# Minibinder substitutions against a ubiquinol-cytochrome c chaperone domain protein

The target was a ubiquinol-cytochrome c chaperone domain-containing protein from Alphaproteobacteria, possibly a single domain of it: MFQRLFGRERQANRAITDALYTRIVAAARQEPFYSAWDVPDTPLGRFEMLSLHMFLFQHRLRGETGASAEIAQLLIDEFFLDVDHSLRELGISDVGVPKRMKKLAKMFYGRTESYKDALERDDHAALAAALMRNVRPDAKEWPQASELADYVFAANRALAELPSQDICAGKLTYPVPQAA

The starting design was a 68-residue minibinder: QDLDEEELEVKAELFAYIEFKEKVKNGDKDAKITMDDGKTFTLKEFKKYLRKKLKDFFDKLDEEEEED

This is the structural model for those sequences.
Amino acid sequence: MFQRLFGRERQANRAITDALYTRIVAAARQEPFYSAWDVPDTPLGRFEMLSLHMFLFQHRLRGETGASAEIAQLLIDEFFLDVDHSLRELGISDVGVPKRMKKLAKMFYGRTESYKDALERDDHAALAAALMRNVRPDAKEWPQASELADYVFAANRALAELPSQDICAGKLTYPVPQAA
Amino acid sequence: QDLDEEELEVKAELFAYIEFKEKVKNGDKDAKITMDDGKTFTLKEFKKYLRKKLKDFFDKLDEEEEED
Repeated sequence: MFQRLFGRERQANRAITDALYTRIVAAARQEPFYSAWDVPDTPLGRFEMLSLHMFLFQHRLRGETGASAEIAQLLIDEFFLDVDHSLRELGISDVGVPKRMKKLAKMFYGRTESYKDALERDDHAALAAALMRNVRPDAKEWPQASELADYVFAANRALAELPSQDICAGKLTYPVPQAA
Repeated sequence: QDLDEEELEVKAELFAYIEFKEKVKNGDKDAKITMDDGKTFTLKEFKKYLRKKLKDFFDKLDEEEEED
């Protein structure tokens, strides 16, 4: 439940960002990632897939202005408001929460820089290596990292084809992972 | 366990808690979460576990900032 501090325009945008976030989570939870490609079905694996899909969304809207930039920012703000409410439920004091939120935000942005770099260079091998380090850090080999990298490149292309107007209306579709 | 690995675990578990709360709110009151070591928790058990872990983690971060 978002605080009364937001105006009516932001309440309408919150319905849009709620719809977008729901689609991002649903995309990150697609069963073949876990059953066919061996992403761990654990808090770590689920978080890394969510982070990956959040990154793809933010990457699509990079450099946008106007409504698109506002929606991208509001999605992140809603995400951290849910974190804020959870910290308060867990007994983190009101005085400490703004400081804790800054730390958590910093923690969330650090893992996706290599994904960005690999996508910008069209470097599949670099992307697969980054995914292995983040998603399967204890594995010596993870051959499905290449298939996940192919999915990420396909998702990046698919998101680039979505008009910004449709995204700002709450429309978002990721590809379905296809087992080989 | 170093601080970077602990940061990753804290992030993952906090987001798992957010998702778990929503699942229980939406009617799956018997839901359990399976952790990396195979242990399962109810929402109440996971909340108690995570409260302690977050407090310990943020206390470590506060001590590091004071030492800078």

The site was mostly helical. On the target, P43, L44, F47, V83, L87, L90, I92, L104 and M107 formed a hydrophobic surface, bordered by basic R29, R46, K99, R100, K103 and R111 and acidic D82 and E89. The binder covered it with two helices and a short strand and loop.

All structures and effects on binding here came from prediction, and none was measured. Each variant was compared with its parent, the best design up to that point. Substitutions always refer to the binder.

## 1. E13D/E19A

Predicted affinity was lower with E13D/E19A. Binder E19, on helix 1, had formed salt bridges with target R29 and R46, while E13 only grazed target P43. Alanine cannot pair with arginine, a plausible cause, but the variant could not be placed reliably on the target and its contacts remained unknown.

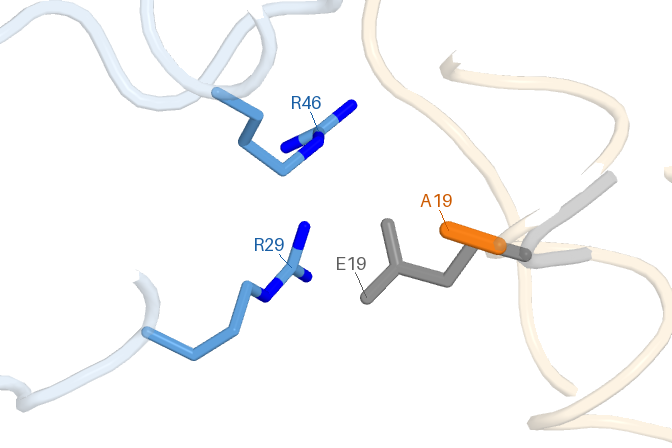
E19A with target R29 and R46, showing the old side chain in gray, the new one in orange and target residues in blue. Throughout, dashed lines are the polar contacts of just the one model drawn; only those that persist from model to model count as bonds in the text.

## 2. I33M/D62G

I33M/D62G left computed binding about where it was. On the strand, methionine reached target P43 more fully than isoleucine had. On helix 2, glycine gave up the salt bridges to target K99 and R100. Either both changes mattered little or they cancelled, and the parent was kept.

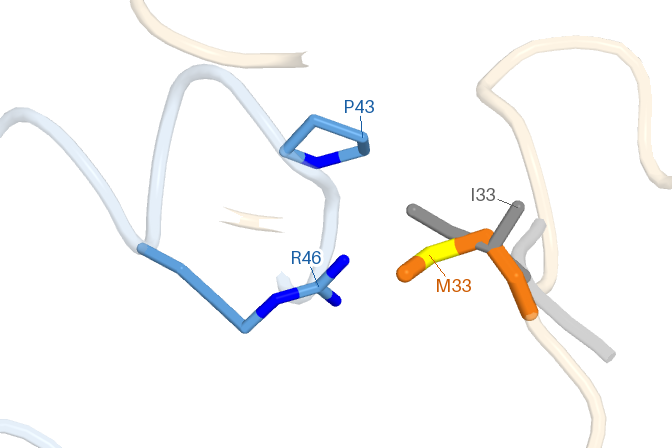
I33M beside target P43 and R46.

## 3. F58I

With F58I, the design ranked level with its parent and was not adopted. The helix 2 phenylalanine had touched target I92, R100 and L104, whereas isoleucine reached only I92. Binder D62 also lost its bridge to target R100. The ring's extra reach apparently added little in this background.

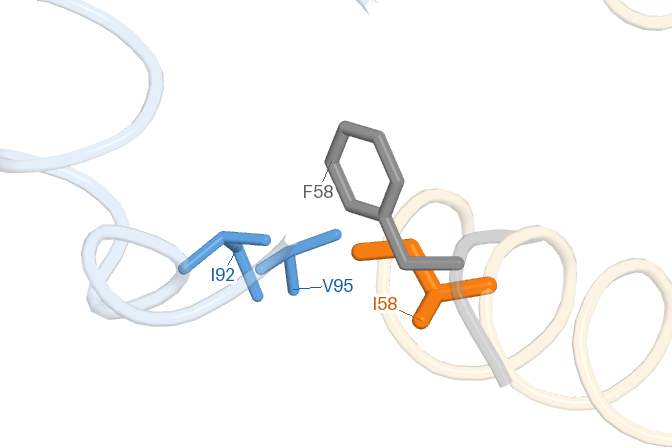
F58I near target I92 and V95, with the old binder superimposed on the new pose.

## 4. L8K/F58Y

L8K/F58Y made no appreciable difference to predicted affinity. Binder L8, on helix 1, had rested against target L44, F47 and R111; lysine instead brought a positive charge near R111. Y58 retained target I92 and R100 but not L104. The contacts did not explain why this was tolerated, and the parent stayed.

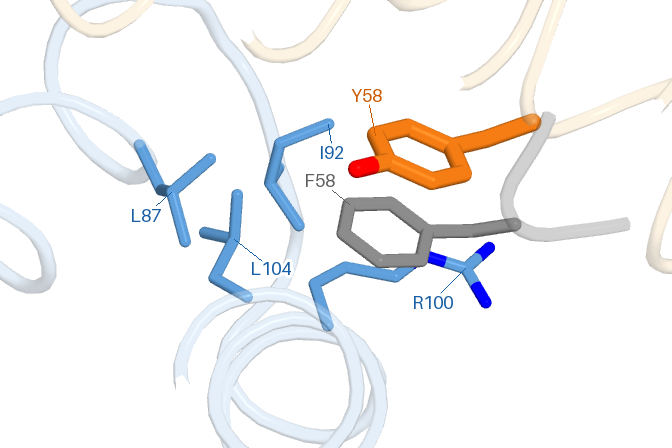
F58Y among target L87, I92, R100 and L104.

## 5. K11Y/R51K

The modelled interface improved greatly with K11Y/R51K, which became the parent. On helix 1, K11 had lain against target F47 and M107 and hydrogen-bonded to the M107 backbone. Tyrosine instead met target V83, L104 and M107. On helix 2, K51 still touched target L90 but lacked the arginine's hydrogen bonds to the E89 and L90 backbone. An aromatic ring probably suited the hydrophobic patch better than a charged chain, although neither substitution was tried alone.

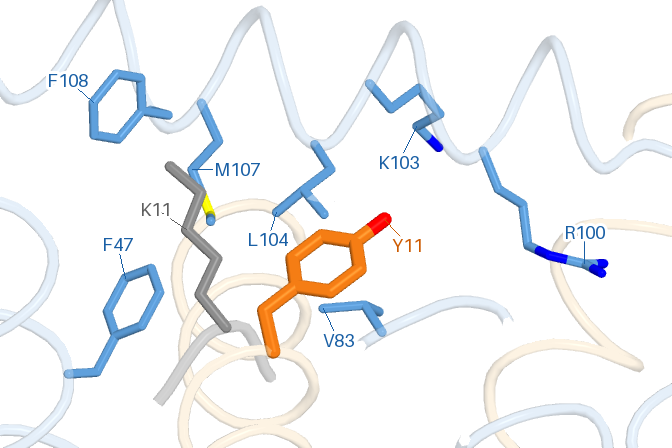
K11Y with target F47, V83, L104, M107 and their neighbours.

## 6. L54Y/K55Q

Computed binding went down with L54Y/K55Q. Binder L54, on helix 2, had nestled against target L87, L90 and I92, while K55 only brushed I92. Neither replacement held a consistent contact. Tyrosine may have been too bulky for this aliphatic cluster, and new salt bridges from binder D4 and E7 did not compensate.

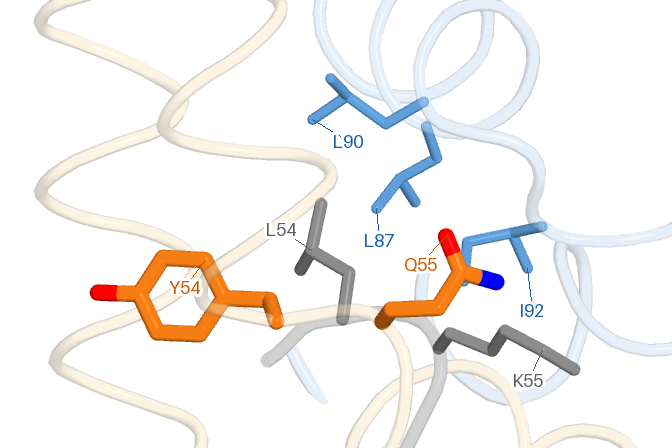
L54Y/K55Q facing target L87, L90 and I92.

## 7. Y11F/I33Y

Y11F/I33Y ranked lower than the parent. Phenylalanine kept target L104 and M107 but no longer reached V83. Y33 was as marginal against target P43 as isoleucine had been, and binder M35 lost its contact there. The missing hydroxyl or a disturbed strand could each have been responsible.

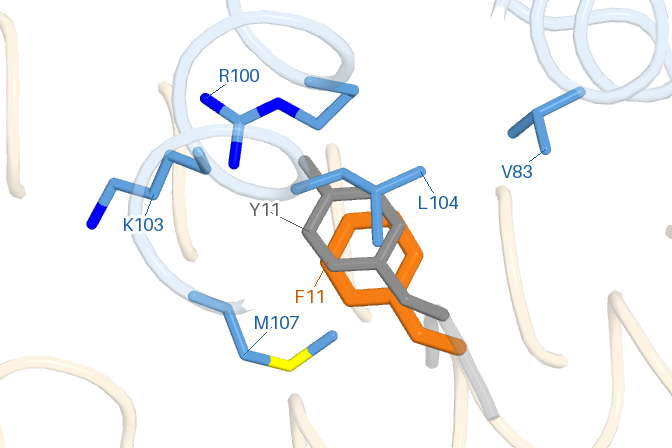
Y11F near target V83, R100, K103, L104 and M107.

## 8. Y11N/A12L

Predicted affinity fell with Y11N/A12L. Asparagine hydrogen-bonded to target R100 and retained L104 and M107, but lost V83. L12 added target M107 to the alanine's contacts with P43, L44 and F47, while binder L8 came away from target L44, F47 and R111. The larger residue at 12 may have crowded out its helix neighbour.

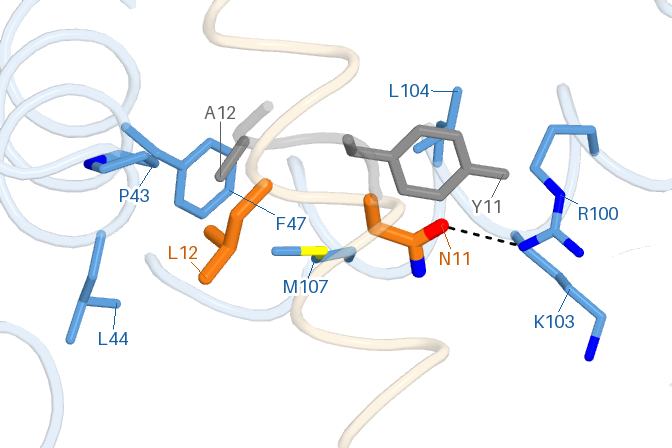
Y11N/A12L with target P43, L44, F47, R100, L104 and M107.

## 9. E13F

E13F caused the modelled interface to deteriorate. Both side chains lay against target P43, so the ring found no new partner, and adjacent binder A12 lost its own contact with that proline. The added bulk may have shifted helix 1 at this edge.

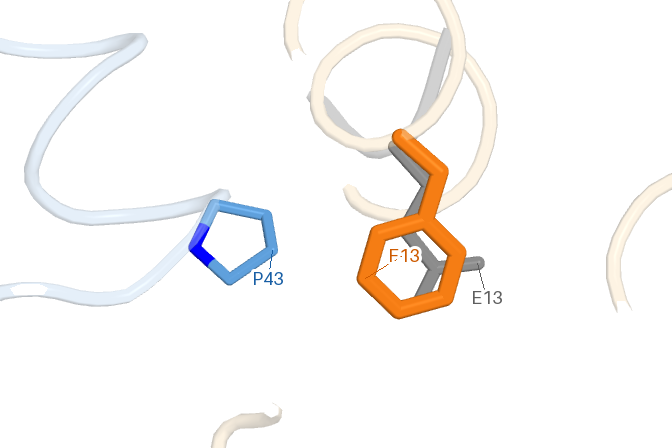
E13F next to target P43.

## 10. Y17F/I18S

Predicted affinity rose with Y17F/I18S, and both substitutions were carried forward. F17 stayed against target E89 and L90 without the tyrosine's hydrogen bond to E89. Serine only skimmed target D82 and S86, where isoleucine had made fuller contact. Further along helix 1, binder D4 gained a salt bridge to target K103, and E7 gained one to R100. A smaller residue beside polar D82 perhaps let the helix settle, but the two effects were not separated.

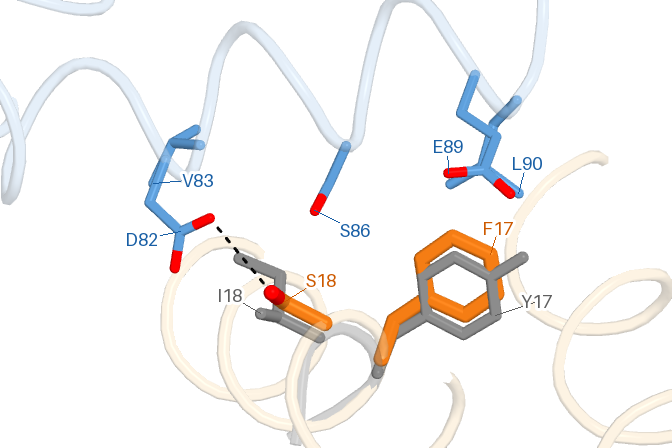
Y17F/I18S with target D82, V83, S86, E89 and L90.

## 11. D4Y/E7D

D4Y/E7D lowered computed binding. Tyrosine lost the salt bridge to target K103 and hardly reached M107. The shorter D7 still paired with K103, but gave up target R100 and M107. This basic patch seemed to favor two acids, one long enough to span both positive residues.

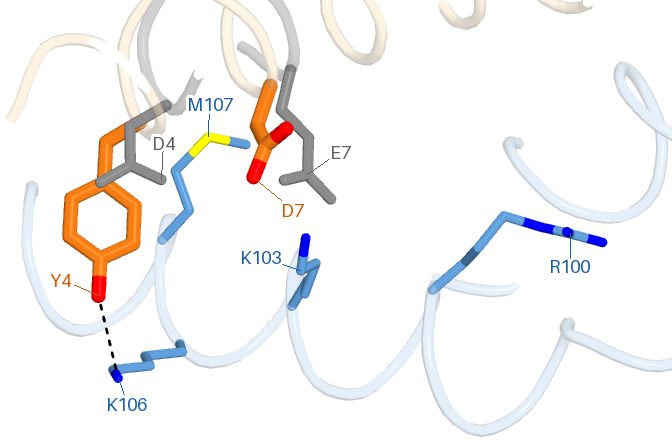
D4Y/E7D near target R100, K103, K106 and M107.

## 12. L8E/L54I

The L8E/L54I variant ranked lower. E8 formed a salt bridge with target R111 and touched M107, but left L44 and F47 and approached the like charge of E48. Isoleucine at 54 retained only target I92, losing L87 and L90. The new ion pair presumably could not offset reduced hydrophobic contact on both helices.

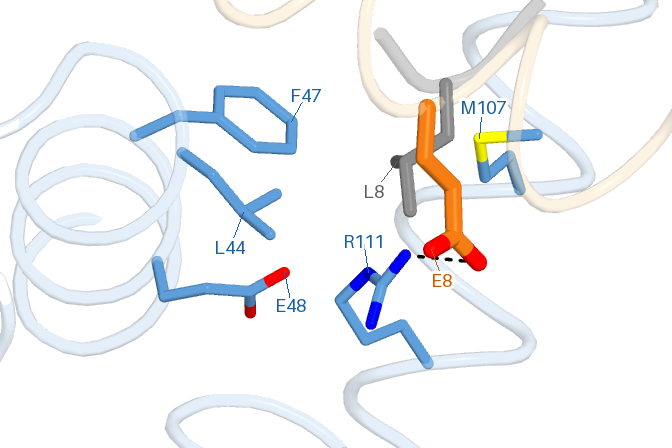
L8E among target L44, F47, E48, M107 and R111.

## 13. D4E/L54F

With D4E/L54F, predicted affinity was lower. Although still acidic, E4 did not reproduce the bridge to target K103. F54 lost target L87 and only grazed L90 and I92. As with tyrosine and isoleucine at 54, this suggested a need for leucine's shape, though each of those changes came with a second substitution.

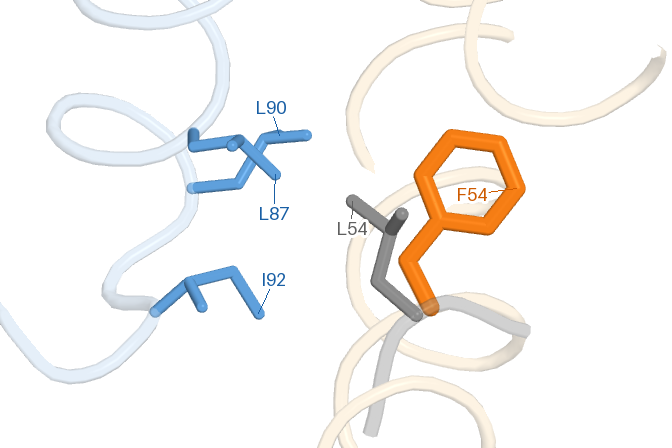
L54F beside target L87, L90 and I92.

## 14. K23D

Computed binding went up with K23D, and this variant became the parent. The helix 1 lysine had made no lasting contact, whereas aspartate formed a salt bridge with target R29. Binder E19 also gained contact with target V25. Reversing the charge beside an arginine was the likely source of the gain.

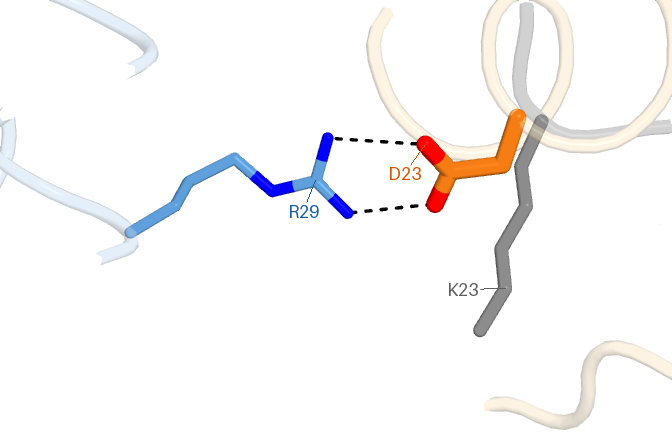
K23D with target R29.

## 15. E19L/E22R

The modelled interface deteriorated with E19L/E22R. Leucine kept target V25 but lost the salt bridge to R29. R22 reached target Y21 and paired with D82, where the glutamate had had no regular partner. Meanwhile, binder Y11 lost target V83 and binder F15 lost D82. The new pair apparently did not repay these losses, consistent with the earlier decline when E19 was replaced.

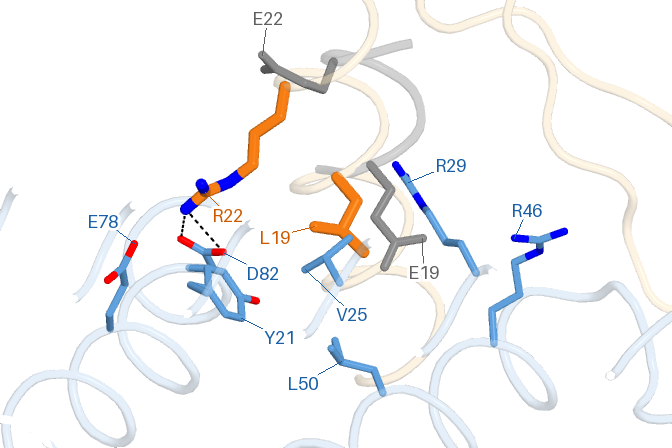
E19L/E22R near target Y21, V25, R29, R46 and D82.

## 16. A16K/L61K

Predicted affinity fell sharply with A16K/L61K. Binder A16 had sat against target P43, and lysine there approached target R29 and R46. On helix 2, L61 had only brushed target R100, and its replacement lay near K103. Repulsion at two basic patches probably contributed, and binder E7 and E65 both lost their bridges to target R100.

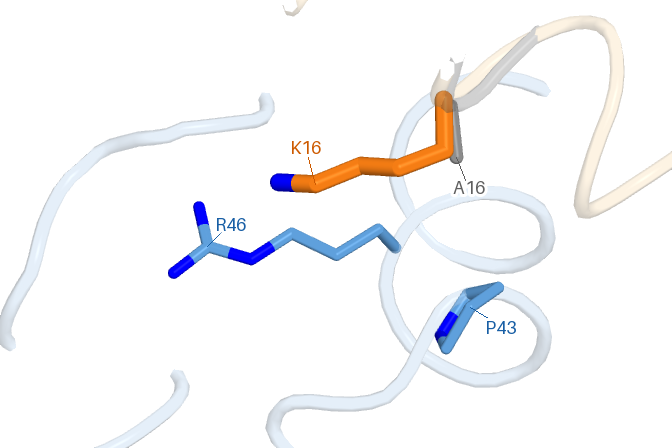
A16K beside target P43 and R46.

## 17. E7Q/S18V

E7Q/S18V ranked far lower than the parent. Neutral glutamine lost the salt bridges to target R100 and K103. Valine touched target D82 and V83 but could not make the hydrogen bond that S18 formed with D82 in this parent. Both losses fitted the earlier results at these positions, though their shares were unknown.

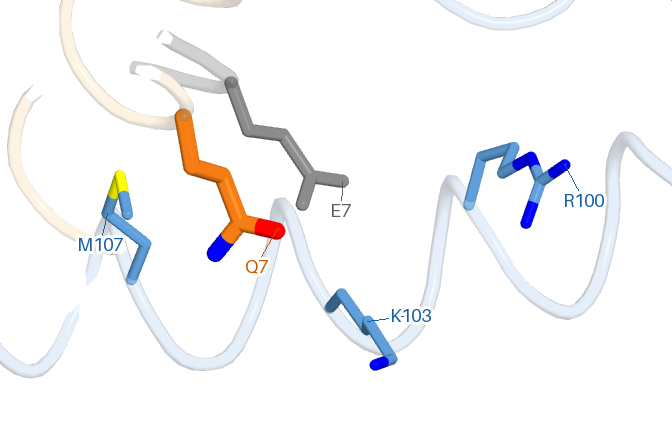
E7Q facing target R100, K103 and M107.

## 18. L8A

L8A reduced computed binding. Leucine had contacted target L44, F47, M107 and R111; alanine lost F47 and scarcely reached the others. Binder E7 also lost its bridge to target R100, and binder L54 left target L87 and I92. Side-chain length probably mattered at 8, which could also explain why lysine had been tolerated.

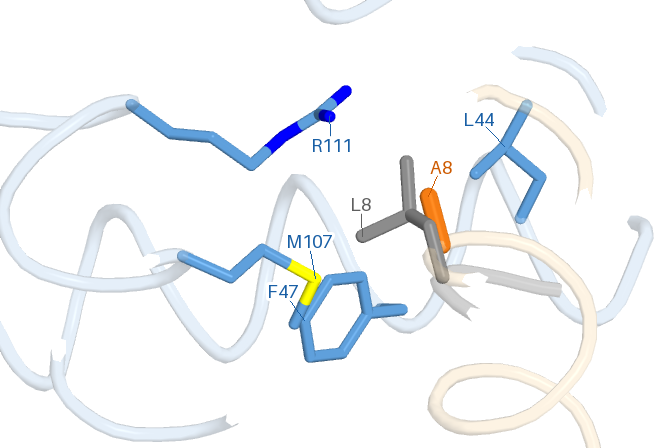
L8A with target L44, F47, M107 and R111.

## The final design

The best design, from variant 14, carried K11Y/Y17F/I18S/K23D/R51K. It ranked far higher than the start, and its interface was predicted with confidence: QDLDEEELEVYAELFAFSEFKEDVKNGDKDAKITMDDGKTFTLKEFKKYLKKKLKDFFDKLDEEEEED

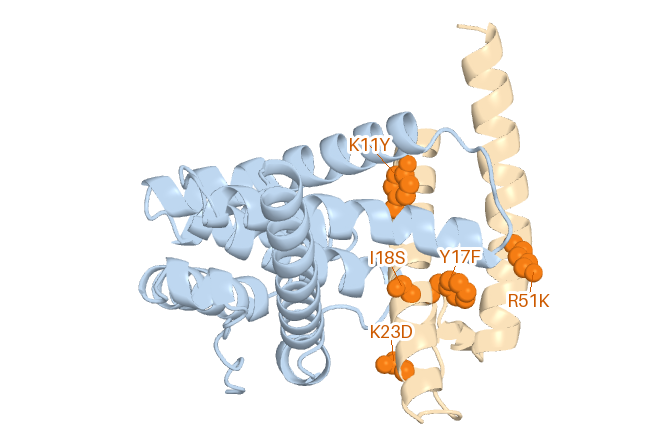
The final complex, with the target in pale blue, the binder in pale orange and side chains that differ from the start as orange spheres.

## What the predictions favored

The predictions favored a hydrophobic core built mainly on helix 1. Binder L8 covered target L44, F47 and M107, and Y11 met V83, L104 and M107. Binder F15, never varied, contacted target F47, L50, F79, V83 and L104. Small residues seemed to suit binder positions 12 and 16 beside target P43, with serine at 18 beside target D82 and phenylalanine at 17 against target L90. On helix 2, leucine at 54 appeared to fit target L87 and I92 best, while 58 was more permissive.

Around that core, the models favored binder acids facing target bases: D4 and E7 at K103 and R100, and E19 and D23 at R29. Changes to avoid were removing or resizing those acids, adding lysine at 16 or 61, shrinking L8, replacing Y11 or L54, and adding bulk at 12 or 13. Most of these preferences were inferred from paired substitutions; the predicted gain from K23D and the losses from E13F and L8A were the ones seen in isolation.